Student: Which surface does this nanobody cover on its target, a thioredoxin family protein from Enterococcus faecalis?

The target sequence is: MNTFTETNLDTALANTEQPKIIYFSKEGCPDCDKMNQFLTENETMLTYPVQKIELTKEKNQTKLIQLLSQHNIKTVPSFLLIKNQKRQKVELKKTKNSIQFLRLNQD

The starting nanobody is: QVQLVESGGGLVQAGGSLRLSCAASGSSSLLLPMGWYRQAPGKQRELVAAINLFDKPTYADSVKGRFTLSRDNAKNTVYLQMNSLKPEDTAVYYCNVGGDGNYWGQGTQVTVSS

A model of the two together, with the target as the first chain:
């Protein structure tokens, strides 16, 4: 079962043996509020585990800033797929029966 | 593309107050620092105040205690409350997102008369 859970950055990056989504969210962001509700309501449709990093709670701010910069993540909500030892920025798409995480098909 | 809309500049007597605002347009909340720089004639542009992605403000020493920067994340807007204004605060104030080399507003004039 793929779950939607909140965690810290160190834990999220330490457990990369299986594919998962890191989801960056910030309190006070309306699009994040909608996304949080959507993921909660559609947890059973997830195609990967989704681990939410709440930016206002993250203690390791230096590592967070480095990660966001490394992947050119400038907005929230945003998603990073970890799969096959690679990290890549992805976009969420809902189909009838599943929530997909798709590459933006860019270099 | 981020578009910045500045407002609130003008002419004010020394000791007075002004409130600048800068709204960033876009479809999602920005994670970049937002803030204000200023440039007086013949001088280099300098940082006045900026608020980071953790909503922690920083200020130039020359404005600490007089200026307060706040952020409305729902509107992607920052506000600079400028109190106890001095003639040396006279400058064009530029809204900035992302620091040097990123997004800049067109500037708003603040003039403090003695």
């Amino acid at each position: 079962m793929n779950t939607f859970t909140e965690t810290n950055l160190d834990t999220a990056l330490a457990n990369t043996e299986q594919p998962k989504i890191i989801y960056f969210s910030k309190e006070g962001c309306p699009d994040c509020d909608k996304m949080n509700q959507f993921l909660t309501e559609n947890e059973t449709m997830l195609t990967y585990p989704v681990q939410k990093i709440e930016l206002t709670k993250e203690k390791n701010q230096t590592k967070l800033i480095q990660l966001l910069s490394q992947h050119n993540i400038k907005t929230v909500p945003s998603f990073l797929l970890i799969k096959n030892q690679k990290r890549q920025k992805v976009e969420l798409k809902k189909t009838k029966n599943s929530i997909q995480f798709l590459r933006l098909n860019q270099d | 593309q981020v578009q910045l809309v500045e407002s609130g500049g003008g002419l004010v007597q020394a000791g007075g107050s002004l409130r600048l605002s800068c709204a960033a347009s876009g479809s999602s909340s920005l994670l970049l620092p937002m803030g204000w720089y200023r440039q007086a004639p013949g001088k280099q542009r300098e940082l006045v105040a900026a608020i980071n992605l953790f909503d922690k403000p920083t200020y130039a020493d020359s404005v600490k205690g007089r200026f307060t920067l706040s952020r409305d994340n729902a509107k992607n807007t920052v506000y600079l409350q400028m109190n106890s204004l001095k003639p040396e605060d006279t400058a064009v104030y530029y809204c900035n997102v992302g620091g040097d080399g990123n997004y800049w507003g067109q500037g708003t004039q603040v003039t403090v008369s003695s």

Tutor: The site combines the target's loop residues K26, G28, C29 and I73 to V76 with helical residues, including D31, L55, Q61, L64, I65 and L68. Every structure and outcome here is predicted by computation, not measured. Numbering is sequential along each chain, with no antibody scheme. Each variant is compared with the parent, the best design so far.

Student: What does G98N do in the binder's CDR3?

Tutor: It ranks about level with the parent and is not kept. Neither design is placed reliably on the target, so there are no contacts to interpret.

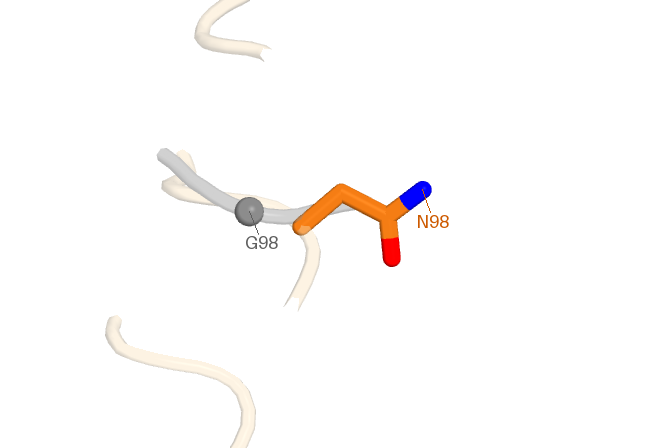
G98N has no target residue close enough to draw; close-ups show old side chains in gray, new ones in orange and target residues in blue. These views use one predicted model apiece and draw its polar contacts as dashes; the description keeps to bonds found in a majority of the models.

Student: And F54Y, in CDR2?

Tutor: The calculation disfavors it. Tyrosine adds a hydroxyl to the ring, but with both poses uncertain, contacts cannot explain the result.

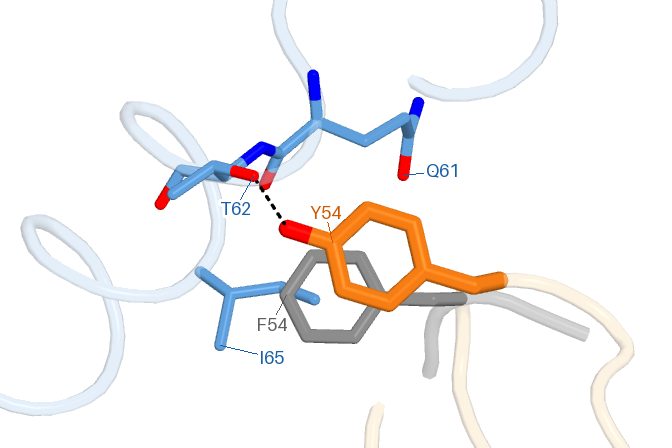
F54Y with target Q61, T62 and I65, the old binder laid onto the new pose.

Student: What about S27K, in CDR1?

Tutor: The ranking hardly moves, so serine stays. The added positive charge leaves the binder's placement unresolved.

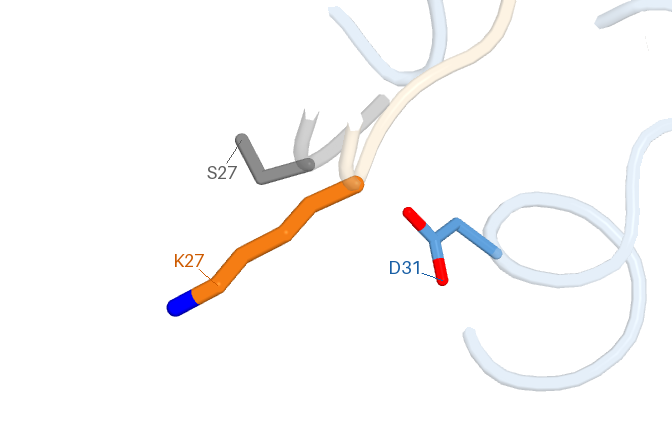
S27K with target D31.

Student: How does D55S fare in CDR2?

Tutor: It ranks worse. A negative charge is removed, but without a dependable pose, no lost partner can be identified.

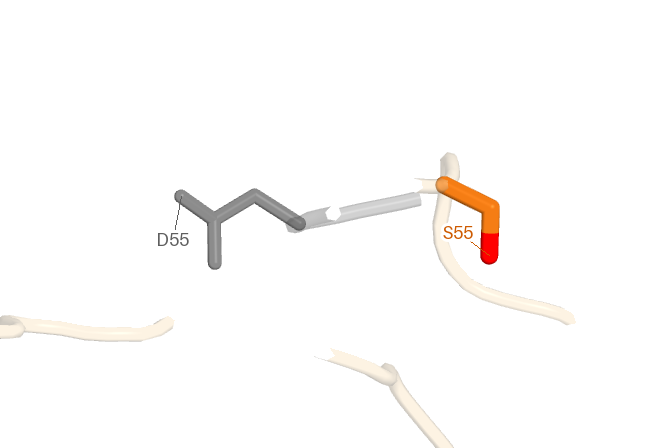
D55S, the old binder laid onto the new pose, with no target residue within drawing range.

Student: And L31I, in CDR1?

Tutor: This is predicted to strengthen binding and becomes the parent. A credible pose emerges, with binder I31 nestled against target L55, L68, I73, K74, T75 and V76, and a hydrogen bond joining its backbone to K74's. Isoleucine is still hydrophobic but branches nearer the backbone, which may suit an extended chain lying along this target loop.

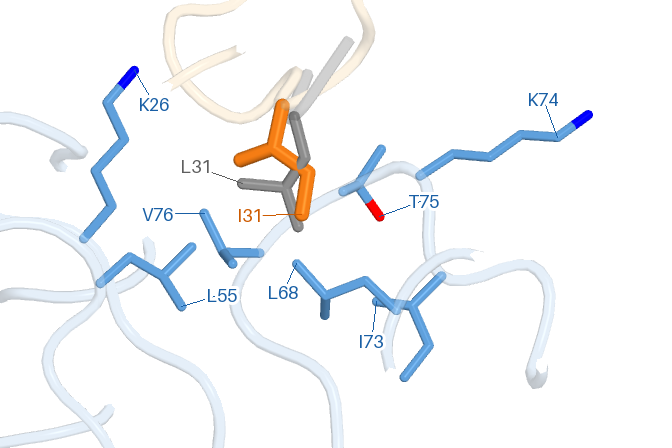
L31I with target residues including L55, L68 and I73 to V76.

Student: What does G98N do on this parent?

Tutor: It makes no appreciable difference and is dropped. Neither residue keeps a contact with the target, although binder A74 now meets target P30.

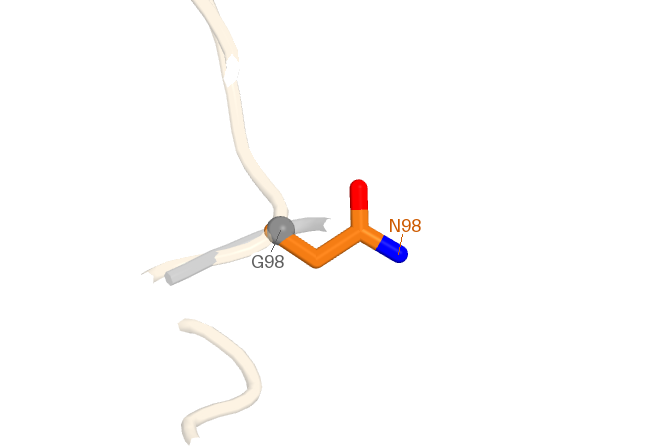
G98N, the old binder laid onto the new pose, with no target residue within drawing range.

Student: What happens with P33D, in CDR1?

Tutor: It ranks better and is carried forward. Neither residue holds onto the target, but the pose moves. Binder S28 gains a hydrogen bond to target D31, while binder S29 and L30 meet target T75 and K26, respectively. Binder S29 loses its backbone bond to target V76, and binder I31 leaves target L55 and L68. Removing proline's backbone constraint may let the loop settle differently.

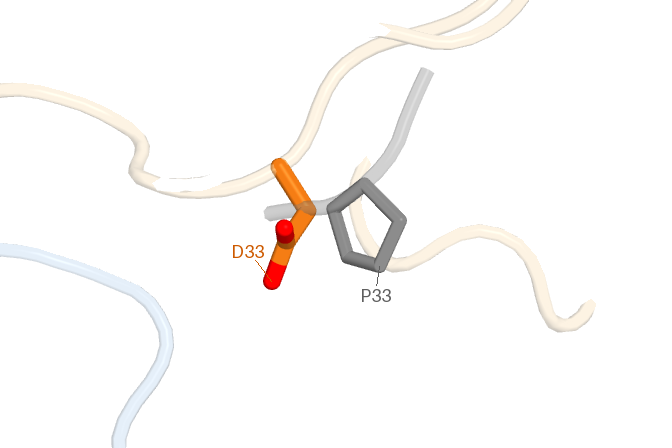
P33D, with no target residue close enough to draw.

Student: And D100Y, in CDR3?

Tutor: It is strongly disfavored by the calculation. Binder D100 forms a salt bridge with target K74, whereas tyrosine finds no lasting partner. CDR1 also rearranges, giving up its new contacts from P33D and regaining the backbone bond between binder S29 and target V76. Either the lost bridge or the rearrangement could contribute.

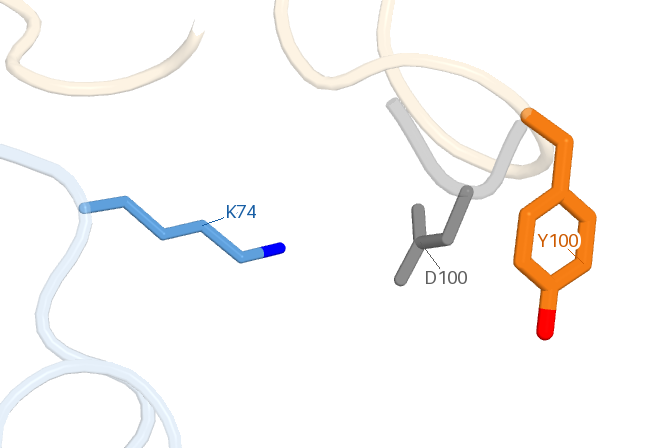
D100Y with target K74.

Student: How does D100L compare?

Tutor: It ranks about the same as the parent, which stays. Leucine only grazes target K74, and the backbone of binder S29 gains a hydrogen bond to target D31. The salt bridge disappears here too, so its loss alone seems unlikely to explain the tyrosine result.

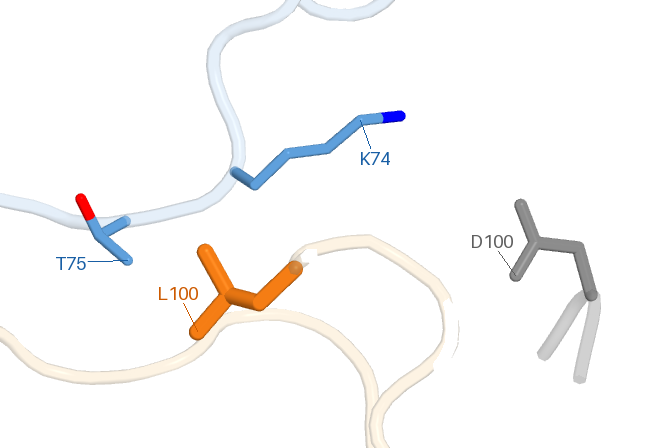
D100L with target K74 and T75, the old binder laid onto the new pose.

Student: What about L30E, in CDR1?

Tutor: It is predicted to weaken binding greatly. Binder L30 rests against target K26, C29 and V76, with a backbone bond to V76. Glutamate keeps that bond and adds a salt bridge to K26, but loses the packing against V76. Despite small gains elsewhere, binder L53 also leaves target L64. Nonpolar contact appears to be worth more here than a charge pair.

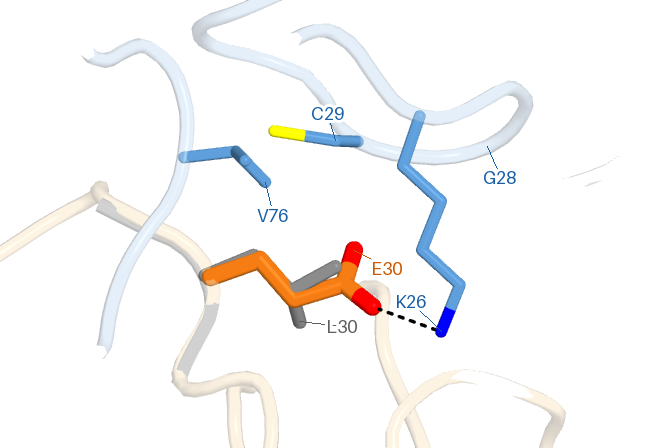
L30E with target K26, G28, C29 and V76.

Student: And D55E, in CDR2?

Tutor: That ranks far worse. Binder D55 has a salt bridge to target K26, which glutamate fails to maintain despite its identical charge. The pose shifts, with binder I31 returning to target L55 and L68, and binder L30 leaving target K26 and C29. Since serine also ranks worse on the starting design, both charge and length may matter.

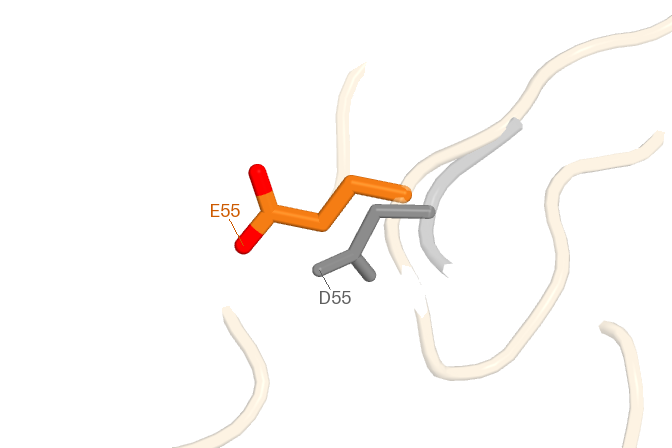
D55E, the old binder laid onto the new pose, with no target residue within drawing range.

Student: What does S29G do in CDR1?

Tutor: The calculation favors it, making it the parent. Serine lies against target T75, while glycine just brushes target D31, T75 and V76. Binder S28 loses its bond to target D31, and binder L30 its contact with target K26. These losses don't explain the gain, though glycine may allow a more comfortable backbone turn.

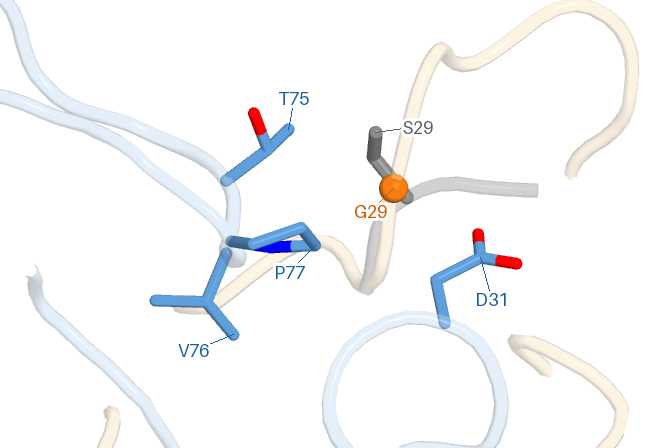
S29G with target D31, T75, V76 and P77.

Student: And L32A, in the same loop?

Tutor: Predicted binding weakens sharply. In this parent, binder L32 sits against target L55, K74, T75 and V76 and shares a backbone bond with K74, much as binder I31 does in the earlier pose. Alanine keeps only a faint contact with K74, and binder L53 parts from target L64 and I65. The leucine probably anchors more than its own loop.

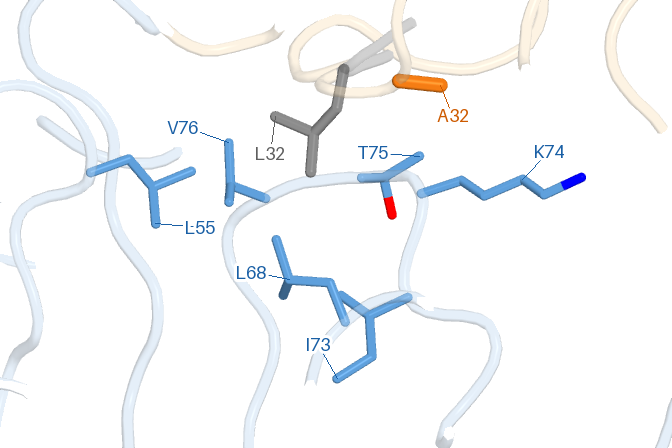
L32A with target L55, L68 and I73 to V76.

Student: What about K56R, in CDR2?

Tutor: The calculation is essentially indifferent, so lysine stays. It only skims target Q61, and arginine has no persistent contact. Binder R71, in the framework, is no longer near the like-charged target K26, but that brings no clear benefit.

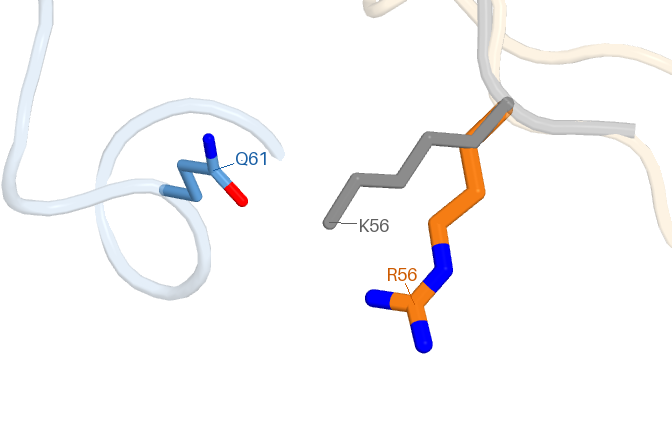
K56R with target Q61.

Student: How does L32T fare?

Tutor: It ranks much worse. Threonine still lies against target K74 but loses the backbone bond and the contacts with target L55, T75 and V76. Binder L53 again leaves target L64 and I65. Like alanine, threonine seems too short to stand in for leucine, and it is polar as well.

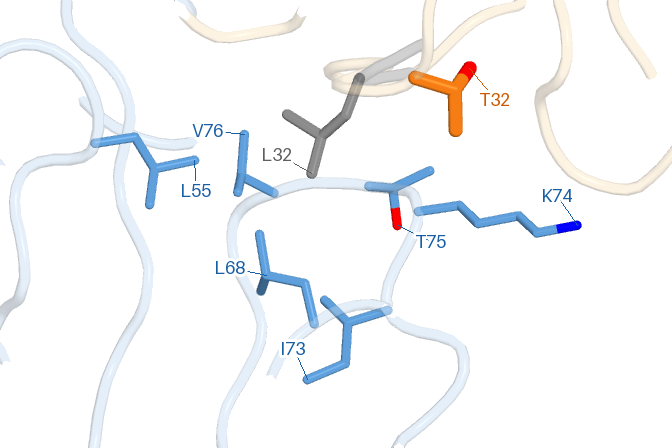
L32T with target L55, L68 and I73 to V76.

Student: And D100E, in CDR3?

Tutor: The ranking is practically unchanged, and aspartate stays. In this parent it makes only glancing contact with target K74, and glutamate makes none that lasts, so little seems to be at stake.

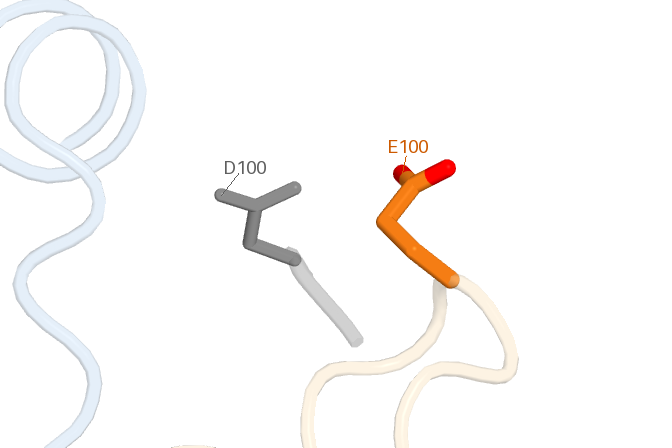
D100E, the old binder laid onto the new pose, with no target residue within drawing range.

Student: What does G101P do next door?

Tutor: It is neither favored nor disfavored, and is not kept. Neither residue engages the target consistently, which may be why a stiffer backbone is tolerated.

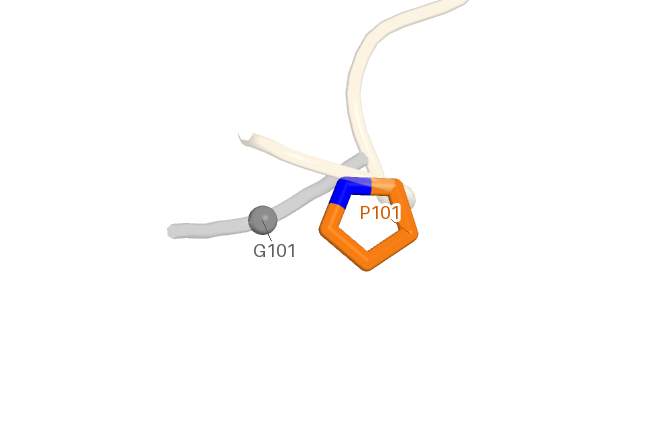
G101P, the old binder laid onto the new pose, with no target residue within drawing range.

Student: Which design comes out best overall?

Tutor: The one carrying L31I, P33D and S29G, all in CDR1. It ranks far better than the start, with moderate confidence in its predicted interface.

Its sequence is: QVQLVESGGGLVQAGGSLRLSCAASGSSGLILDMGWYRQAPGKQRELVAAINLFDKPTYADSVKGRFTLSRDNAKNTVYLQMNSLKPEDTAVYYCNVGGDGNYWGQGTQVTVSS

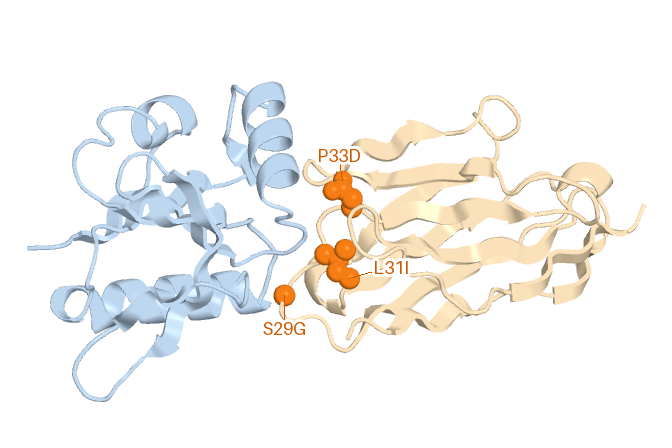
The whole final complex, with the target in pale blue, the binder in pale orange and side chains that differ from the start as orange spheres.

Student: So what does this target want from a binder?

Tutor: The predictions favor leucines at binder positions 30 and 32. The first covers target C29 and V76, the second target L55 and K74 to V76, and their backbones hydrogen-bond to V76 and K74, respectively. Around them, glycine at 29, isoleucine at 31 and aspartate at 33 are preferred, probably for shaping the loop.

In CDR2, the hydrophobic L53 and F54 cover target L64 and I65, with F54 also reaching target Q61. Target K26 takes a hydrogen bond from the backbone of binder L53 and a salt bridge from the short, acidic binder D55.

The calculation disfavors glutamate at binder position 30, small or polar replacements at 32, serine or glutamate at 55, and tyrosine at 100 or, on the starting design, at 54. The other replacements tried in CDR3 change little. Above all, the predictions favor preserving the nonpolar fit and backbone pairing of CDR1, even over gaining a salt bridge.